User: How does this starting nanobody sit on its target, an RNA polymerase sigma-70 region 2 domain-containing protein from Bacteroidota?

Target: MTISEYNSCVDSFSDGVYRFILKNLKDTEVAHDIVQESFLKLWIKRKEVDSSKGKSYLFTTAYHTMIDYIRKNSRSIFEVTP

Nanobody: EVQLVESGGGLVQTGGSLRLSCTASGSLSSLSTLGWYRQVPGTQYELVAGITRRGFIAYEDSVKGRFTISRDNAKNTLYLQMNSLKPEDTGMYYCAGNKFLSRDKSWGQGTQVTVSS

Computed backbone of the complex, before any changes:
């Protein structure tokens, strides 16, 4: 996709991706961070991703980014005592 | 509102190095994503390098291995170390960041980088 198509994709789907992540994590700041990381990941791959696939690529990327976050924080949570 | 001011640009020969700095008026850690962008006048901005609050770092393919993004939250400063510079790296370099989802970026005024052959 072109830079213009990338910007349109971000504008069109940012709220949807954010709400998807927030529904699963219930943490507004982390959800923002995961969405932004997903946008950077799409940017890196933009020349390989067709604009018609931008939505699906963005949501899939956000999902995997969220899963990776959950896995890392589960290990960190076990190391913290109340 | 966070204000961003870039510095460190200049004229350098091919193969040279520059370090760009971007200083924030507020807390840099309040921005979820920070980035360096470049533009030749009359073209669209190109993301050169980005870093998220969580520490994920992304580079444009053309600068990988040559450029390094970093931040120092204590100094409220974002850096771009540029090594092995090429004439195609010539452009205006901007620091930018987001507080929230995608649409609201804070931008600096830019610093010129010119690489002579």
């Amino acid at each position: 996709m072109t830079i213009s198509e990338y910007n349109s994709c971000v504008d069109s789907f940012s709220d949807g991706v954010y709400r998807f992540i927030l529904k699963n994590l219930k943490d507004t700041e982390v959800a923002h961070d995961i969405v932004q990381e997903s946008f950077l990941k799409l940017w890196i791959k933009r020349k390989e991703v067709d604009s018609s696939k931008g939505k699906s690529y963005l949501f899939t990327t956000a999902y995997h980014t969220m899963i990776d976050y959950i896995r890392k924080n589960s290990r960190s949570i076990f190391e913290v005592t109340p | 509102e966070v204000q961003l001011v870039e510095s460190g640009g200049g004229l350098v020969q091919t193969g040279g190095s520059l370090r760009l700095s971007c200083t924030a008026s507020g807390s840099l850690s309040s921005l979820s994503t920070l980035g360096w962008y470049r533009q030749v006048p009359g073209t669209q901005y190109e993301l050169v390098a980005g870093i998220t609050r969580r520490g994920f770092i992304a580079y444009e393919d053309s600068v990988k291995g040559r450029f390094t993004i970093s931040r120092d939250n204590a100094k409220n400063t974002l850096y771009l170390q540029m090594n092995s510079l090429k004439p195609e790296d010539t452009g205006m370099y901007y620091c930018a960041g987001n507080k929230f989802l995608s649409r609201d970026k804070s931008w600096g005024q830019g610093t010129q980088v010119t690489v002579s052959s």

Expert: With each chain numbered sequentially, CDR2 sets R53 and R54 against target acids E29, D33 and E37, and F56 and A58 around target L40. CDR1 hydrogen-bonds to target Q36, CDR3 reaches target D11, Y18 and H32, and the framework meets target I3, W43 and R46. These structures, and each mutation's effect on binding, are computed rather than measured.

User: F56 lies against target E37, L40 and K41, and A58 against L40 and I44. What would you expect F56→D with A58→V to do to binding?

Expert: Probably weaken it greatly. No reliable pose is predicted. Aspartate may be repelled by target E37, though valine could contribute.

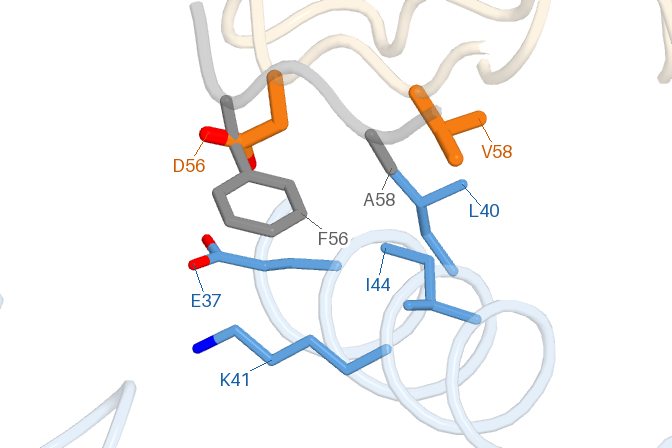
F56→D and A58→V near target E37, L40, K41 and I44, with old side chains gray, new ones orange and target residues blue. In every panel, a dashed line is a polar contact in that particular model; the text follows the consensus of the predictions, so the two can differ.

User: R53 forms salt bridges with target E29 and D33. Would R53→Q with F56→E bind weaker or stronger?

Expert: Much weaker, the prediction says, with no dependable pose. Removing a positive charge and adding a negative one probably suits this acidic surface poorly.

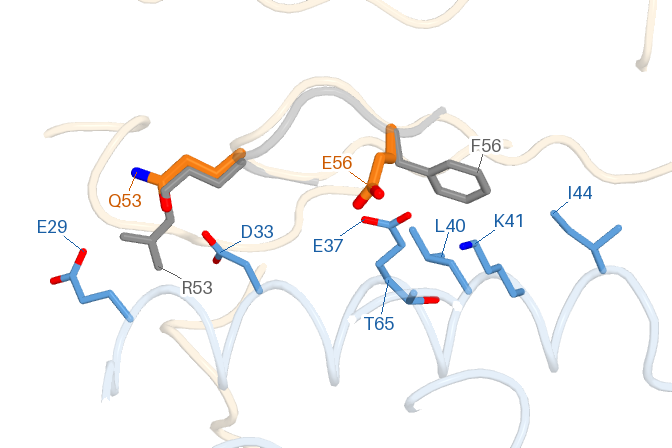
R53→Q and F56→E laid onto the earlier pose, near target E29, D33 and E37.

User: T52 touches target E37, and F100 target H32. Does T52→R with F100→M help or hurt?

Expert: It is predicted to hurt badly. The placement is uncertain, so crowding by arginine or loss of the aromatic ring are only guesses.

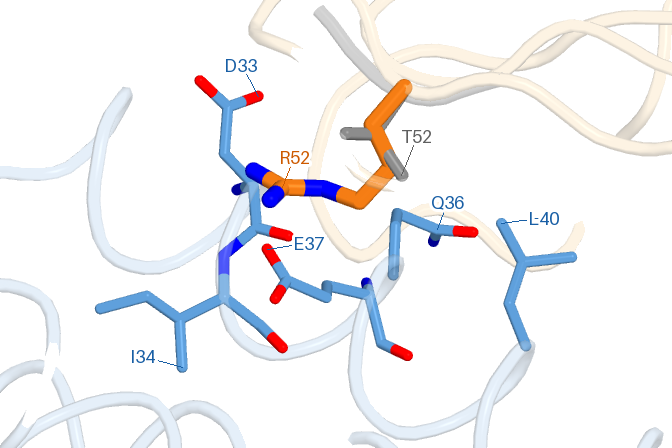
T52→R laid onto the earlier pose, near target Q36 and E37.

User: What should A58→S with F100→Y do, at those contacts with target L40, I44 and H32?

Expert: Weaken predicted binding. No clear pose emerges, but both add hydroxyls where nonpolar packing may be preferred.

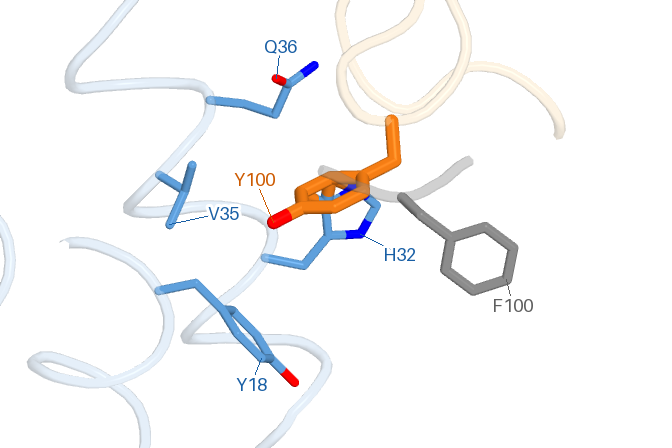
F100→Y near target Y18, H32 and V35.

User: R54 pairs with target E37 and touches D33 and Y69, while CDR3's S102 has no steady partner. Is R54→F with S102→G weaker or stronger?

Expert: Far weaker as modelled, without a trustworthy pose. A lost salt bridge or a floppier loop could be responsible.

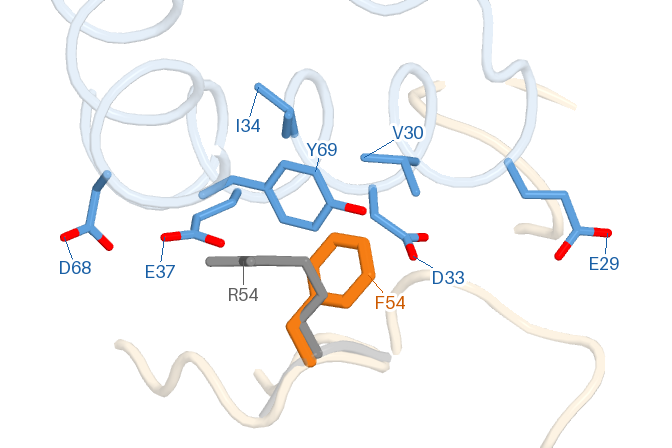
R54→F laid onto the earlier pose, near target D33, E37 and Y69.

User: CDR3's N98 grazes target Q36. Does N98→E help or hurt alongside F56→D?

Expert: The pair is expected to hurt severely, and its pose is unresolved. Added acids again seem ill suited to the area around target E37.

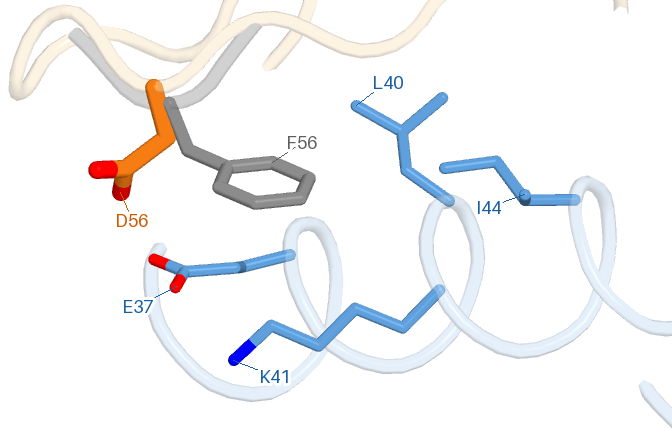
F56→D laid onto the earlier pose, near target E37, L40 and K41.

User: CDR2's G50 only brushes target L40. What would you expect from G50→T?

Expert: Weaker predicted binding, with no convincing pose. There may be too little room for a branched side chain.

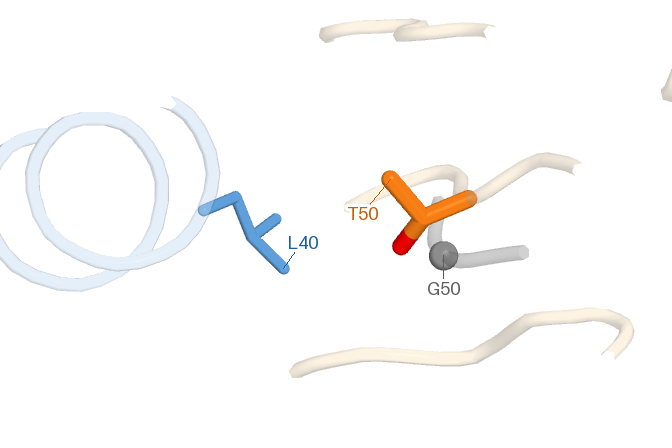
G50→T beside target L40.

User: R103 forms a salt bridge with target D11, next to the unengaged S102. Would S102→V with R103→S be weaker or stronger than the start?

Expert: Stronger, by prediction, and this mutant becomes the working design, the base for further mutations. V102 nestles against target V10, Q36 and F39, while S103 skims V10. The hydrophobic packing plausibly outweighs the lost bridge, though neither mutation is tested alone.

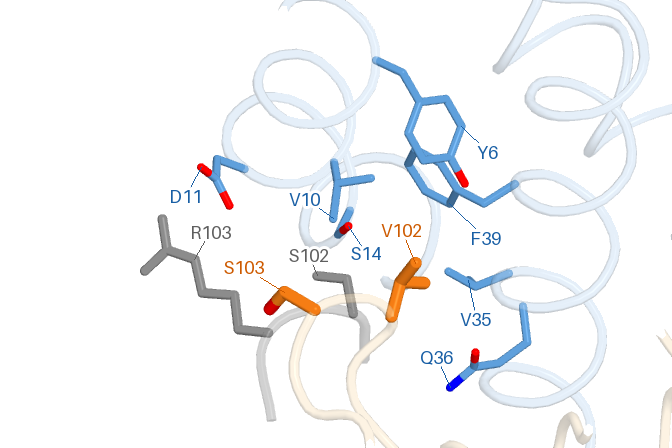
S102→V and R103→S near target V10, D11, Q36 and F39.

User: N98 now rests on target Q36, and F56 still spans target E37, L40 and K41. Does F56→L with N98→Y help or hurt?

Expert: It hurts computed binding. Y98 keeps target Q36, but V102 loses it, and L56 loses target E37. Leucine may cover too little, or tyrosine take too much room.

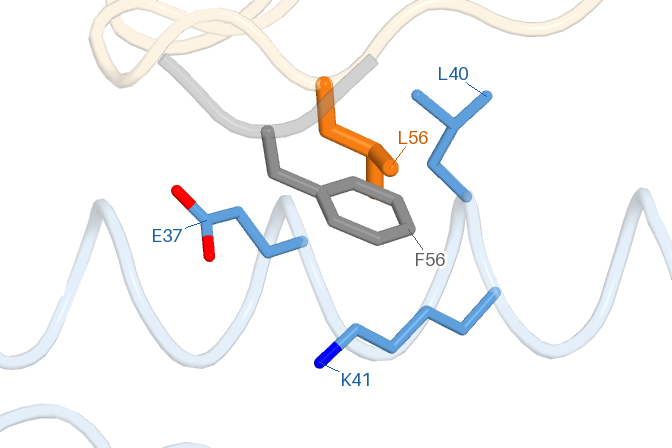
F56→L near target E37, L40 and K41.

User: L101 lightly touches target Q36, N98's partner. What might N98→E with L101→I do?

Expert: Weaker binding is expected. I101 gains target S14, Y18, H32, V35 and F39, but E98 scarcely reaches Q36, F100 loses its H32 packing and Q36 backbone bond, and V102 leaves target V10. Isoleucine's gains may come at its neighbours' expense.

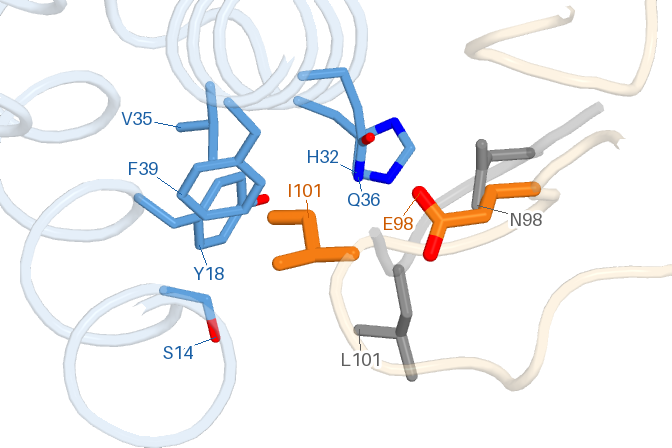
N98→E and L101→I near target Y18, H32 and Q36.

User: R54 bridges to target E37, and CDR2's Y59 grazes target I44. Is R54→I with Y59→L weaker or stronger?

Expert: Much weaker, as predicted here. I54 just brushes target D33, and L59 has no stable contact. Losing the charge pair is a likely cause, though it is not isolated.

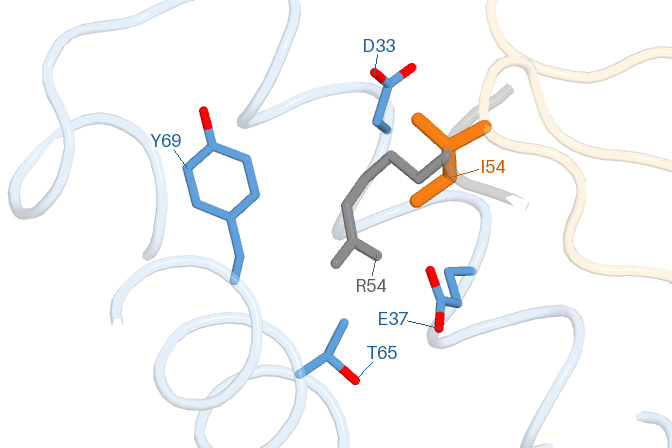
R54→I near target D33, E37 and Y69.

User: Does N98→S alone, at the contact with target Q36, help or hurt?

Expert: It helps predicted binding and joins the working design. S98 hydrogen-bonds to target Q36, suggesting that the shorter side chain places its polar group better.

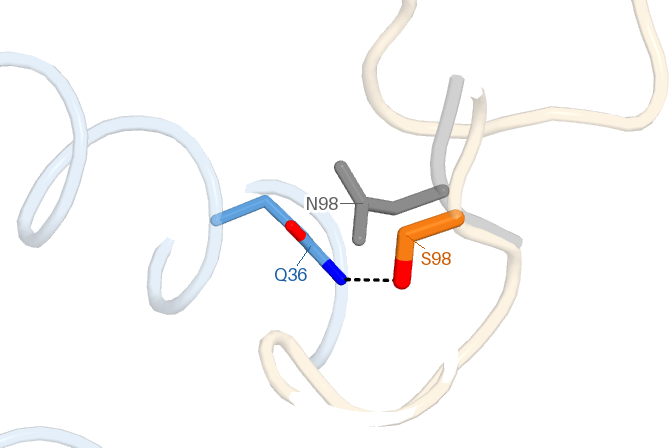
N98→S beside target Q36.

User: S98 has that bond, and K99 skims target H32 and Q36. What would S98→L with K99→P do to binding?

Expert: Probably weaken it. In the model, L98 touches target L40 and makes a backbone bond with Q36, which P99 grazes. F100 loses its backbone bonds to target H32 and Q36, perhaps because the loop is reshaped.

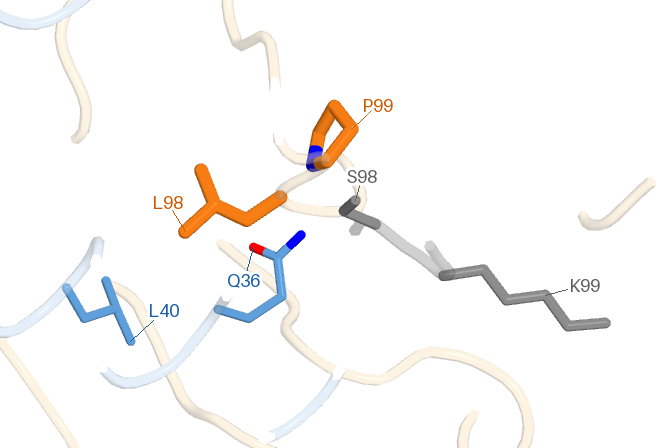
S98→L and K99→P near target Q36 and L40.

User: And is S98→L by itself weaker or stronger?

Expert: Weaker, by prediction. A backbone bond to target Q36 is present, but leucine lacks serine's hydroxyl, which may be what this polar spot favors.

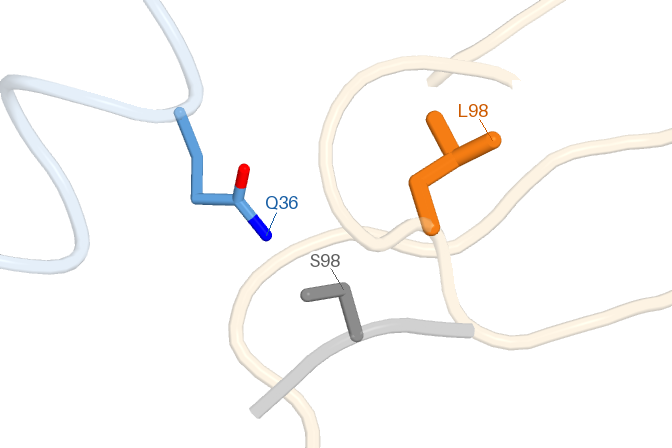
S98→L beside target Q36.

User: F100 leans on target H32 and makes backbone bonds to H32 and Q36. Does F100→P help or hurt?

Expert: It hurts greatly in the prediction. P100 still touches target H32, but both bonds go, plausibly because proline constrains the backbone and has no amide hydrogen.

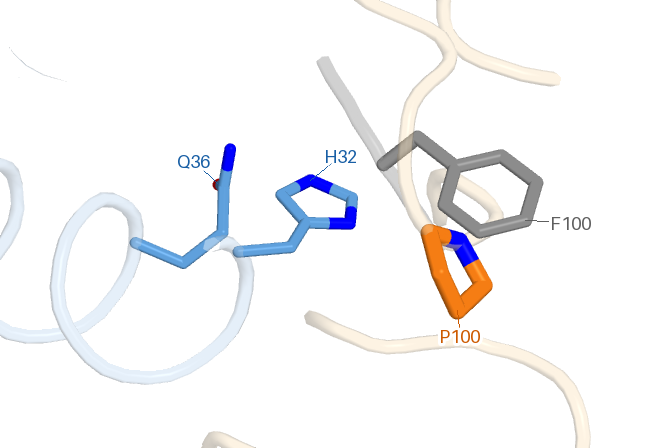
F100→P near target H32 and Q36.

User: What do you expect from K99→P and F100→P together, both facing target H32 and Q36?

Expert: Weaker computed binding than the working design. P100 moves to target V10 and F39 without the backbone bonds, and T33 loses target Q36. The contacts don't explain why this costs less than F100→P alone.

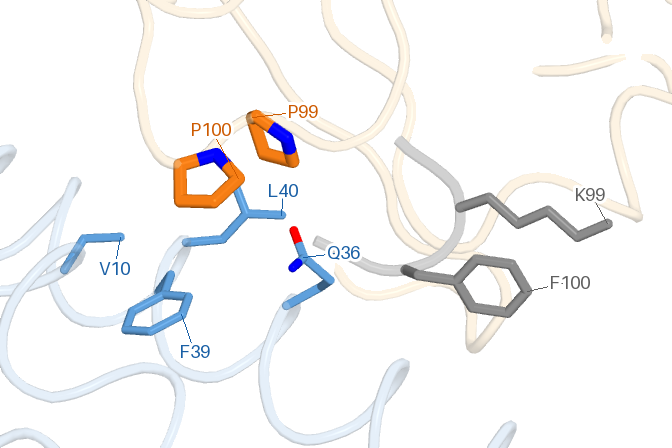
K99→P and F100→P near target V10, Q36 and F39, with the old binder laid onto the new pose.

User: V102 sits against target V10, Q36 and F39, and F56 over target L40. Would F56→L with V102→L be weaker or stronger?

Expert: Far weaker, as modelled. L56 loses target L40, and L102 trades valine's partners for target Y6. Either leucine could be a poor fit.

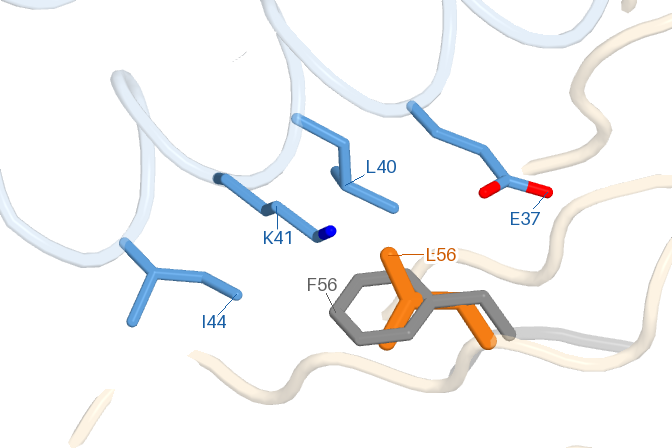
F56→L near target E37, L40, K41 and I44.

User: Does V102→M alone, in that same niche, help or hurt?

Expert: It is predicted to hurt sharply. M102 retains only target F39, so the niche seems too tight for a long side chain.

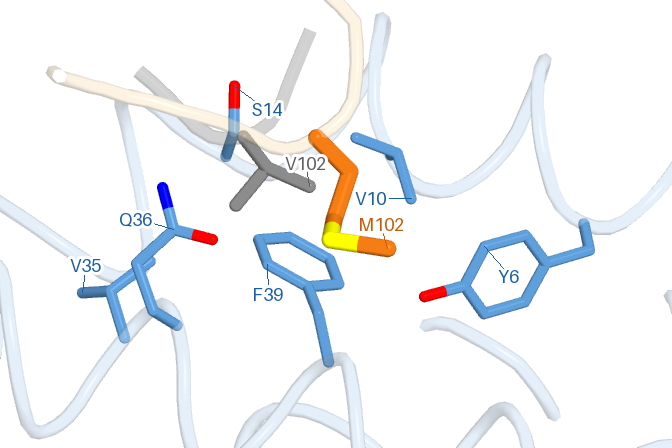
V102→M near target V10, Q36 and F39.

User: CDR1's T33 hydrogen-bonds to target Q36, which V102 also touches. What would T33→N with V102→S do to binding?

Expert: Strengthen it, the prediction says, and both are kept. The pose shifts: N33 hydrogen-bonds to target Y6 and the L40 backbone, while S102 only brushes target V10 and D11. Binder L31 gains a backbone bond to target Q36, and framework Y37 and Y45 meet target W43 and I3. These gains may outweigh valine's lost packing, but neither mutation can be credited alone.

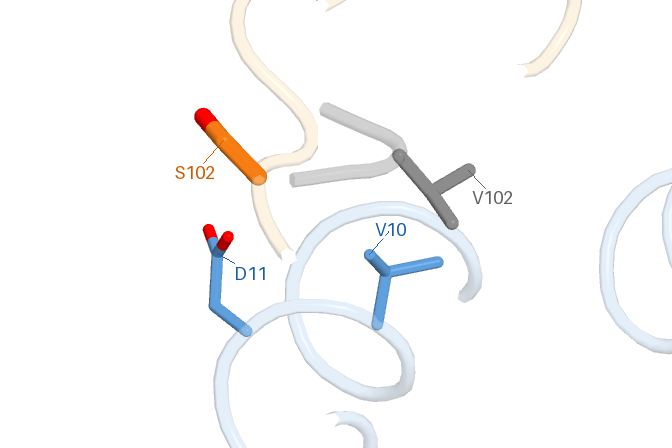
V102→S near target V10 and D11, with the old binder laid onto the new pose.

User: Which design comes out best overall?

Expert: The one carrying T33→N, N98→S and R103→S, with position 102 back to serine: EVQLVESGGGLVQTGGSLRLSCTASGSLSSLSNLGWYRQVPGTQYELVAGITRRGFIAYEDSVKGRFTISRDNAKNTLYLQMNSLKPEDTGMYYCAGSKFLSSDKSWGQGTQVTVSS

Its predicted binding is far better than the start's, with moderate confidence in the interface.

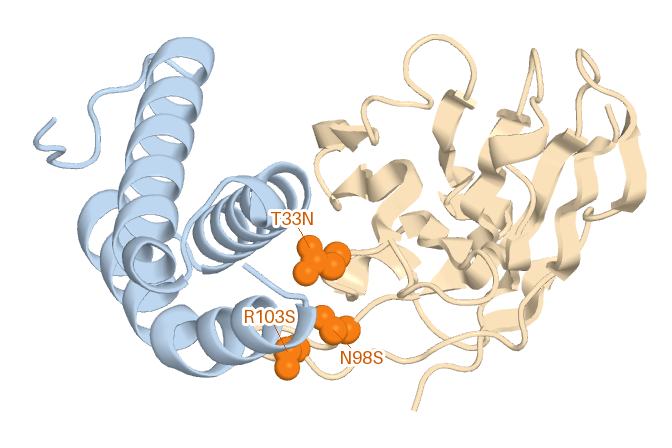
The final complex, target pale blue and binder pale orange, with side chains that differ from the start as orange spheres.

User: So what does this target want from a binder?

Expert: The predictions favor arginines at 53 and 54 facing the acidic stretch around target D33, with aromatic F56 and small G50 and A58 around target L40. Framework Y37, Y45 and L47 cover target W43, and binder E46 pairs with target R46 and K47. They also favor polar N33 toward target Y6, serine at 98, S103 bonding to target D11, and hydrophobic F100 and L101 against target Y18.

They disfavor acids or leucine at 56, threonine at 50, bulk at 98, proline at 100 and long side chains at 102. Only positions 50, 98, 100 and 102 are changed singly, so the other preferences are less certain.